Engineer: The target is methylated-DNA--protein-cysteine methyltransferase from Torulaspora: MAEQLRYFVVKGKLTNAFLVVQNKTSRVVYLSLGRDEELQYRQARVDFDKLSAKTKVEYELNEREQDNKDLEAVAENVRKLMDDSAPIMVDYEYIFGTEFQKRVWSELEKVPSGQTVTYTTIAKNLGSPNATRAVGNAIGQNKLALIVPCHRCLPASGSTGGFRWGPVLKRKLVRQERFLKIR

The starting nanobody, numbered sequentially along its chain, is: EVQLLESGGGLVQAGDSLRLSCAASGRTDDIIAMGWFRQAPGKEREFVAAISWNDGRTYYADSVKGRFTISRDNAKNTVYLQMNSLKPEDTAIYYCAAVGAGYAGSVRSPVIYNYWGQGTQVTVSS

Here is the predicted structure of the unmutated complex.
Amino acid sequence: MAEQLRYFVVKGKLTNAFLVVQNKTSRVVYLSLGRDEELQYRQARVDFDKLSAKTKVEYELNEREQDNKDLEAVAENVRKLMDDSAPIMVDYEYIFGTEFQKRVWSELEKVPSGQTVTYTTIAKNLGSPNATRAVGNAIGQNKLALIVPCHRCLPASGSTGGFRWGPVLKRKLVRQERFLKIR
Amino acid sequence: EVQLLESGGGLVQAGDSLRLSCAASGRTDDIIAMGWFRQAPGKEREFVAAISWNDGRTYYADSVKGRFTISRDNAKNTVYLQMNSLKPEDTAIYYCAAVGAGYAGSVRSPVIYNYWGQGTQVTVSS
């Protein structure tokens, strides 16, 4: 049976968010960052095709319908999260990821806005202190930008490190969150 | 510091209803969501229901949707869990939990809840 998904864009100050939600529940299952909606759609299609090959589930991505109050609420909450680093709840579900990847992403959920963590600390918290490269690879596979705050994980050196949506945006997100925390 | 105090647990028969309460005290102006988790013997703690402070939206585990209702009384900083059509599978210790300011994320994930109650036992006999 095909899983019915809806996609849409939320415009923001530093970037836009491309969202995919489950049609039945309005839970976010995919969130990417960027300003080119067509490219974001194509990248999402690639990611869902890979997921379909592994799960044997077909995923249908259709644009959201206008005047859906649940999706309007999701969009506004994502905008507040993205632009204001607001302490806001967004309902989501992991449909991507191995068990190890999900454990890494769960550790990232513990890092609040205005704080950062190192890859080494995440590896230590998972009981695998020598797994820093594997942790970095798992973080790079995150399909839920902002909600799972992979931008808050930095190398121990203090450099920016990698980010699925580019290091410039990562630096801007971290700087914005630190500025808003001071307020 | 936030303290959470659950009440309303007990022994009931299958098909019965029960209402849990959780009163928050202390620095309650920091709360952005409250919810209920439950833990059966030998199982992991699992999400039951939550309510978000900022927009009043409610969230439910699939296993309880349609049977349980979460609500709040903002004047008393209290949340309620109305549990209808109880089944033996609902037997567990029910924990109230709250998310404080500075966090954002999934209401369903226990890792972001930084305040927890002591738990109240709910037992549903057949």

Analyst: All the structures and binding effects here are computed, and none is measured.

Engineer: What does S106E in the binder's CDR3 do?

Analyst: It gives a predicted loss, so the starting design remains the parent. The serine rests against target Y92. With glutamate there is no reliable model of the complex, so I can only infer that a longer, charged side chain fits poorly there.

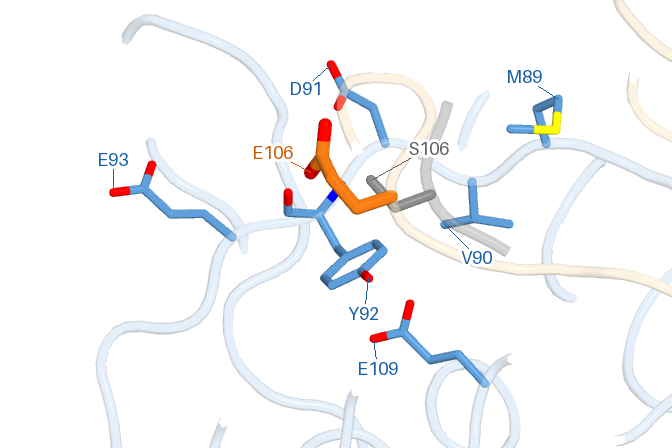
S106E, with the old side chain gray, the new one orange, and target residues, including M89, D91 and Y92, blue. The close-ups each come from a single predicted structure, whose polar contacts are dashed; the description keeps to bonds found in a majority of the models.

Engineer: And G102P, in the same loop?

Analyst: The modelled interface improves, and this design becomes the parent. Glycine only grazes target P87, P112 and S113, whereas proline settles against target P112. Binder A101, A104 and V107 gain contacts with target P87, I88 and D91 respectively, though binder D55 loses its hydrogen bond to target N77. Proline restricts the backbone, which may hold CDR3 in a suitable shape.

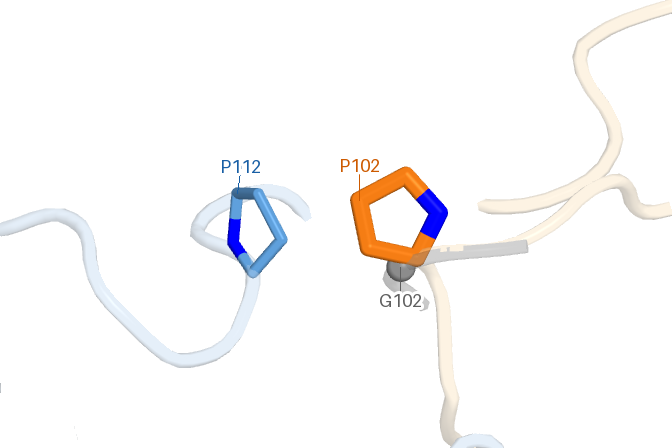
G102P beside target P112.

Engineer: What if that proline becomes tryptophan, P102W?

Analyst: That is a large predicted loss. Proline fits against target P112, but the tryptophan design cannot be placed with confidence. The bulky ring may lack room, and the backbone restraint goes too.

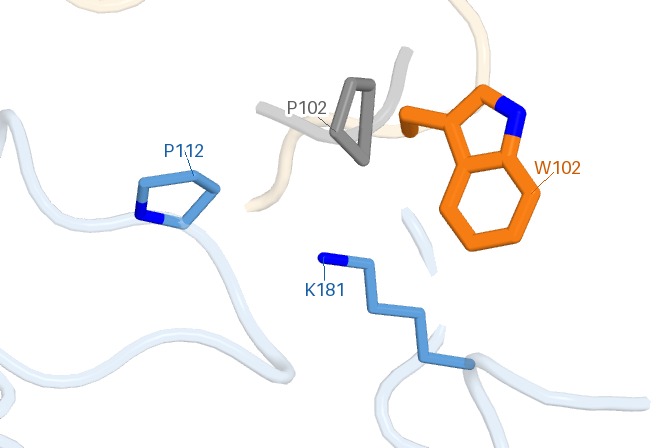
P102W with target P112 and K181.

Engineer: How does V111D fare, further along CDR3?

Analyst: It is predicted to bind far more weakly. Valine lies against target E109 and K110, whose side chains have nonpolar stems beneath their charged tips. No dependable structure emerges for aspartate, but it plausibly gives up that packing and repels the target's glutamate.

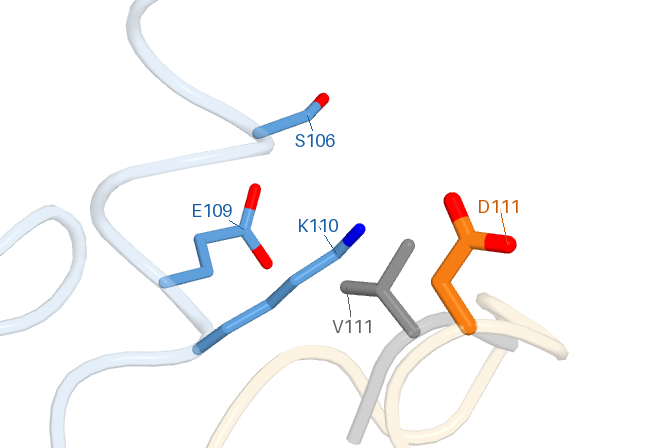
V111D with target S106, E109 and K110.

Engineer: What about I112Y next door?

Analyst: The modelled interface deteriorates sharply. Isoleucine contacts target M89 and E109. The tyrosine design has no trustworthy placement, perhaps because a long aromatic side chain cannot fit the same space.

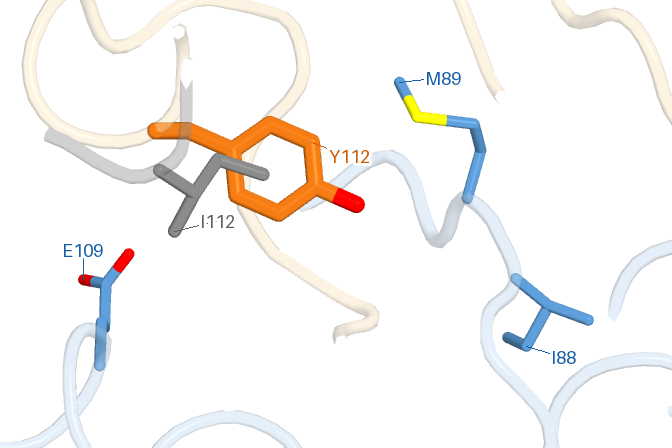
I112Y with target I88, M89 and E109.

Engineer: And Y103D, also in CDR3?

Analyst: It brings a large predicted loss. Tyrosine leans on target P112, a common pairing of aromatic and proline rings. Aspartate leaves the binding arrangement uncertain; it probably offers too little packing surface to repay the cost of shedding water.

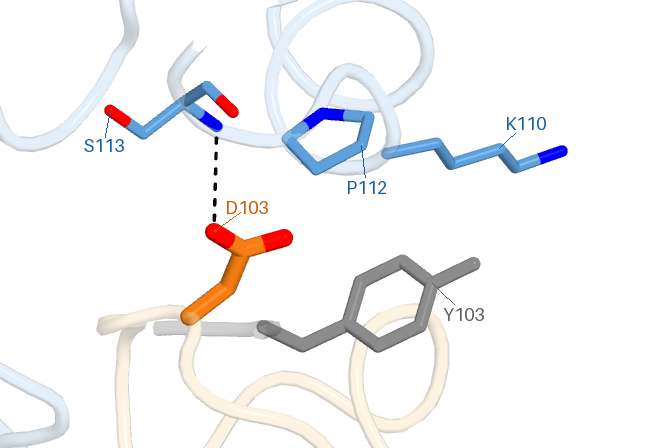
Y103D with target K110, P112 and S113.

Engineer: What happens with the CDR3 swap S109N?

Analyst: Predicted binding is about unchanged, and the parent keeps serine. Serine hydrogen-bonds to target E109, while asparagine bonds to both that residue and target S106. An added hydrogen bond need not help, since it often just replaces one with water.

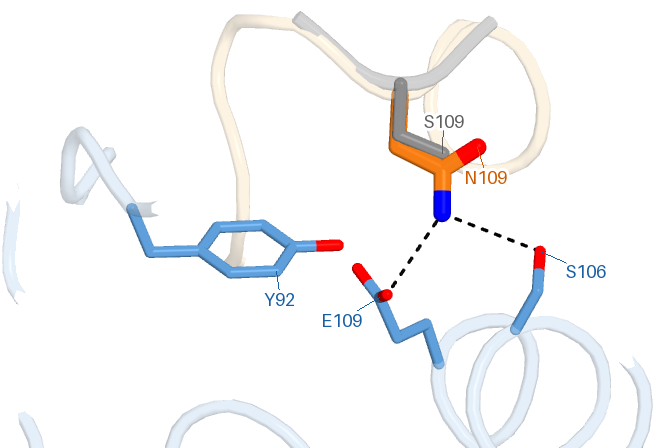
S109N with target Y92, S106 and E109.

Engineer: How about V107P in that loop?

Analyst: This design is predicted to bind more tightly and becomes the parent. Proline touches target M89 and D91 just as valine does, so the contacts don't explain the gain. A stiffer loop is one possibility.

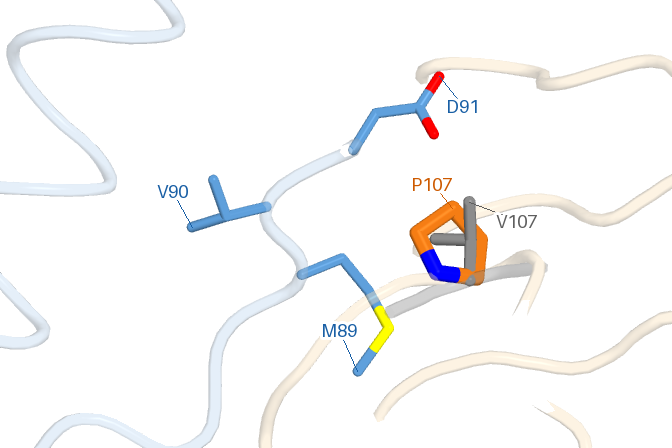
V107P with target M89, V90 and D91.

Engineer: And S106G, right beside it?

Analyst: It yields a predicted gain and joins both prolines in the parent. Serine's packing against target Y92 gives way to glancing contact with target M89, V90 and Y92. Binder I32 picks up target I88, while binder R108 loses its packing against target D91 but keeps their salt bridge. Given the glutamate result, this spot may favor minimal bulk, or backbone angles that glycine adopts easily.

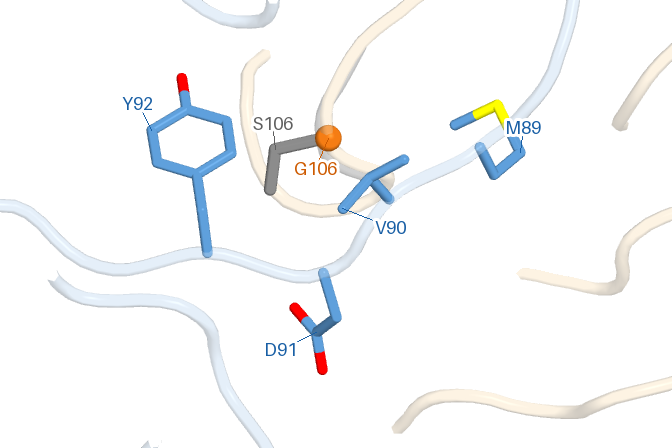
S106G with target M89, V90, D91 and Y92.

Engineer: What does S109D do?

Analyst: The modelled interface deteriorates. Serine's hydrogen bond to target E109 is replaced by two negative charges close together, and a regained bond from binder D55 to target N77 does not compensate. Since the similarly sized asparagine is tolerated, charge is the likely cause.

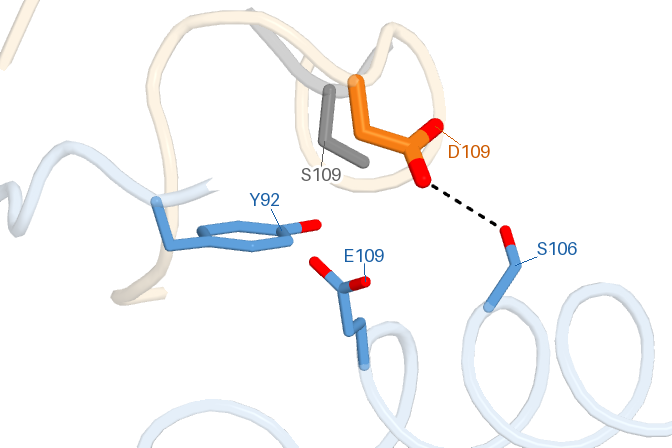
S109D with target Y92, S106 and E109.

Engineer: What about Y103K?

Analyst: The prediction is roughly level, so tyrosine stays. Lysine trades packing on target P112 for a hydrogen bond to the backbone of target K110. Binder R57, A104 and I112 lose contacts with target D70, I88 and E109 respectively. The ring thus seems dispensable, with a long, positive side chain substituting where a short, negative one cannot.

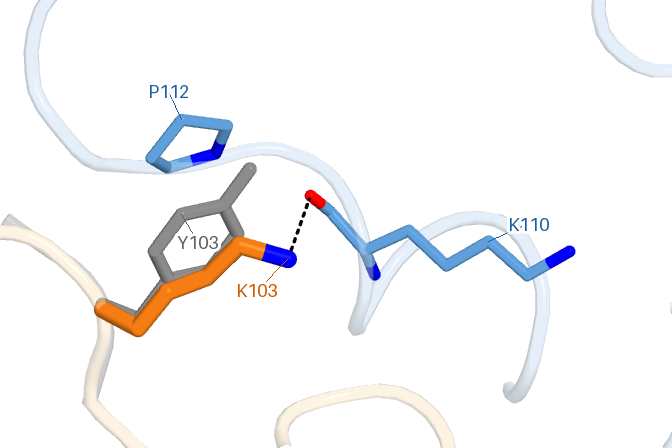
Y103K with target K110 and P112.

Engineer: Over in CDR2, how does R57F fare?

Analyst: It is predicted to bind more weakly. Arginine forms a salt bridge with target D70, whereas phenylalanine sits against target A73. Binder I32 loses target I88 and M89, and binder N54 loses target I88. Binder P102 gains a backbone hydrogen bond with target S113 and binder Y103 reaches target K110, but these apparently cannot replace the lost charge pair and packing.

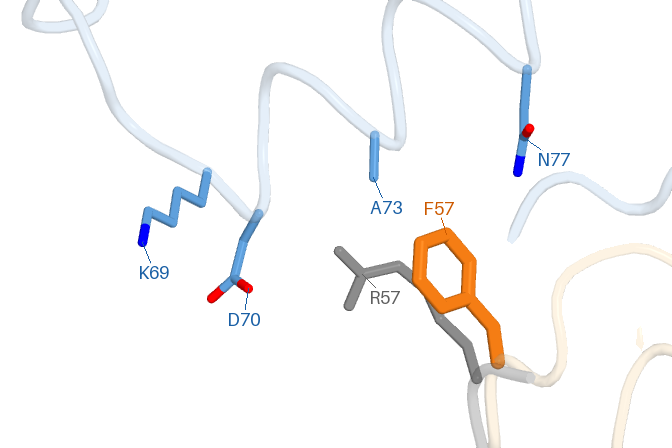
R57F with target K69, D70, A73 and N77.

Engineer: And R108I in CDR3?

Analyst: A large predicted loss follows. Arginine makes a salt bridge with target D91, despite lying near the positive target R27. Isoleucine cannot supply that charge pair, which may be why its design finds no convincing way to dock.

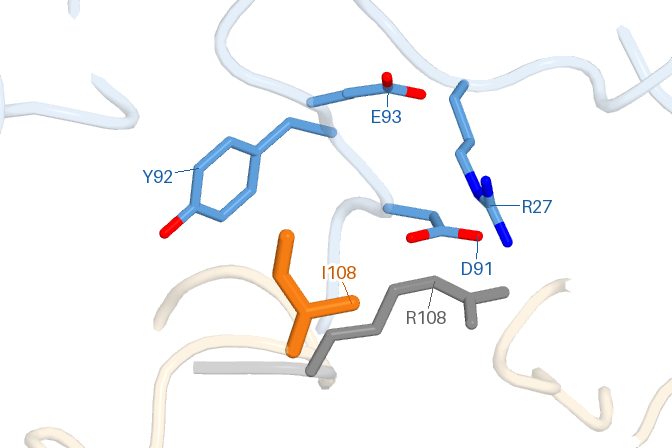
R108I with target R27, D91, Y92 and E93.

Engineer: What does I32K do in CDR1?

Analyst: The modelled interface deteriorates. Isoleucine spans target P87, I88 and M89, and lysine retains only the proline contact. Binder A101 and A104 also lose their hold on this stretch. Such a hydrophobic patch probably suits a branched, nonpolar side chain better than a charged one.

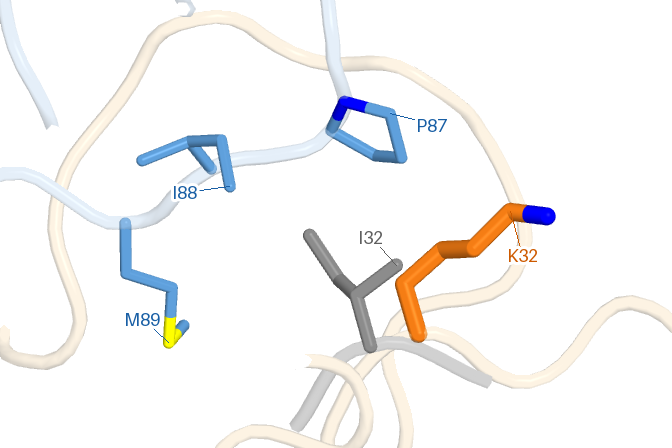
I32K with target P87, I88 and M89.

Engineer: How about R108A?

Analyst: That design is predicted to bind much more weakly. The salt bridge to target D91 disappears, and alanine makes no lasting contact. The backbone of binder Y60 gains a hydrogen bond to target R27, while binder I32 loses target I88. Removing the like charge near target R27 seems worth much less than keeping the bridge.

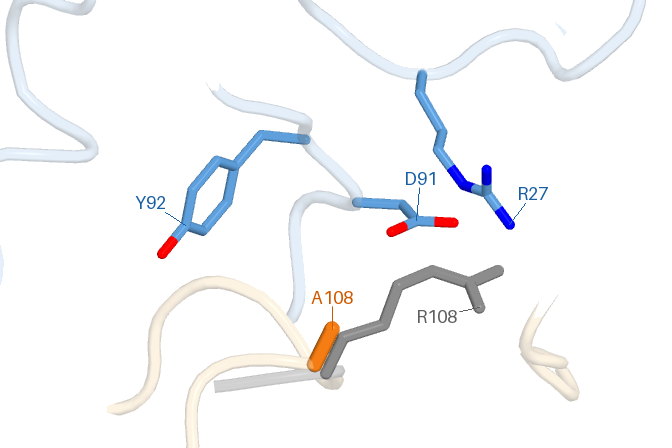
R108A with target R27, D91 and Y92.

Engineer: And V111I?

Analyst: The result is a predicted loss. Isoleucine keeps valine's contacts with target E109 and K110 and adds target S106. As with R57F, binder P102 and Y103 gain contacts, while binder I32 and N54 lose packing on the target's hydrophobic patch. The extra carbon may nudge the binder away from that patch.

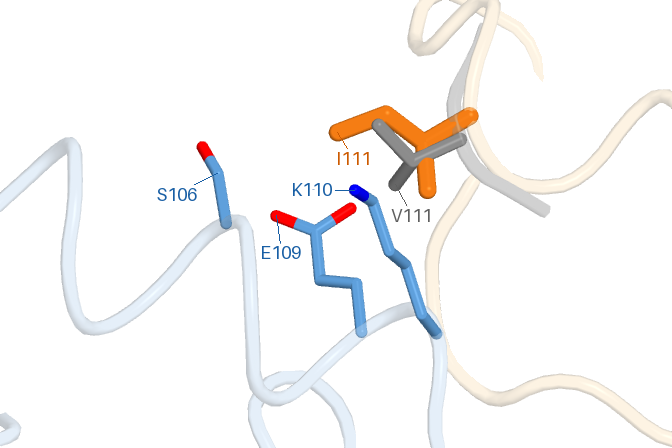
V111I with target S106, E109 and K110.

Engineer: What happens with R108Y?

Analyst: The modelled interface deteriorates severely, leaving no reliable structure to inspect. Tyrosine is large but cannot reproduce arginine's salt bridge to target D91. Taken with isoleucine and alanine, this suggests the position needs positive charge and reach.

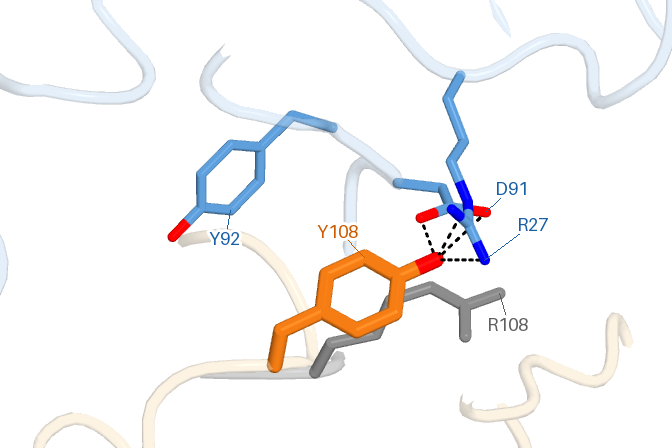
R108Y with target R27, D91 and Y92.

Engineer: And P102G, restoring the starting residue?

Analyst: It is a predicted loss, so proline stays. Glycine exchanges packing on target P112 for a backbone hydrogen bond with target S113. Binder A101 and A104 lose target P87, and binder I32 loses target I88. That supports the idea that proline organizes its neighbors.

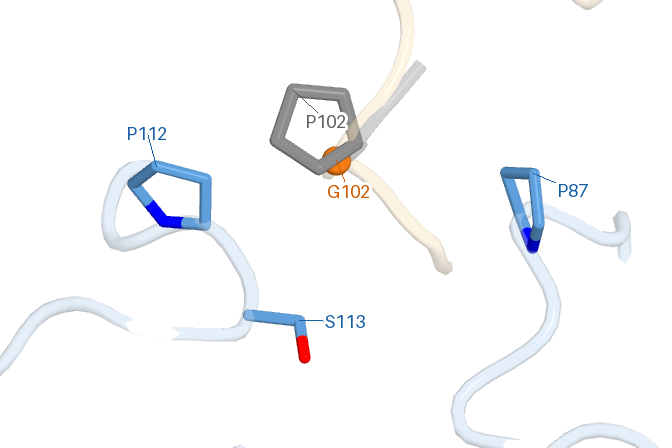
P102G with target P87, P112 and S113.

Engineer: Which design is best overall?

Analyst: The one carrying G102P, S106G and V107P, which is predicted to bind far more tightly than the start. Its sequence is: EVQLLESGGGLVQAGDSLRLSCAASGRTDDIIAMGWFRQAPGKEREFVAAISWNDGRTYYADSVKGRFTISRDNAKNTVYLQMNSLKPEDTAIYYCAAVGAPYAGGPRSPVIYNYWGQGTQVTVSS

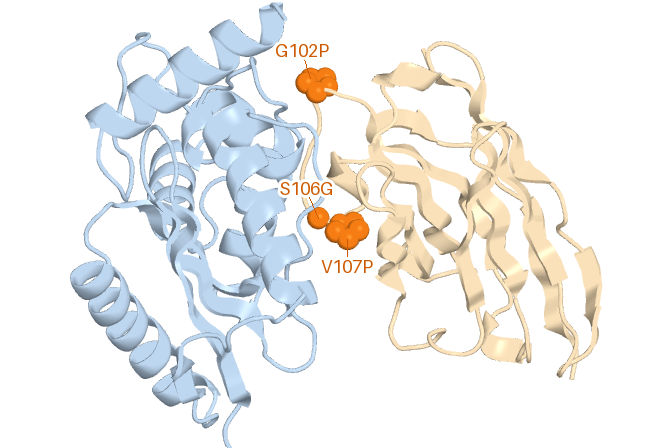
The final complex, with the target pale blue, the binder pale orange and the side chains that differ from the start as orange spheres.

Engineer: So what does this target want from a binder?

Analyst: The predictions favor compact, nonpolar cover for target P87, I88 and M89, supplied by binder residues including I32, A101, A104, P107 and I112. They favor a CDR3 with prolines at 102 and 107 and glycine at 106, beside the backbone hydrogen bonds from binder G105 to target I88 and V90.

Around that core, they favor arginine at binder 108 for target D91 and, less strongly, at binder 57 for target D70. Binder 109 suits a neutral hydrogen-bond donor for target E109, binder 111 suits valine, and binder 103 accepts tyrosine or lysine.

On the binder, they disfavor acidic residues at 103, 106, 109 and 111, lysine at 32, extra bulk at 102, 111 and 112, and uncharged replacements for either arginine.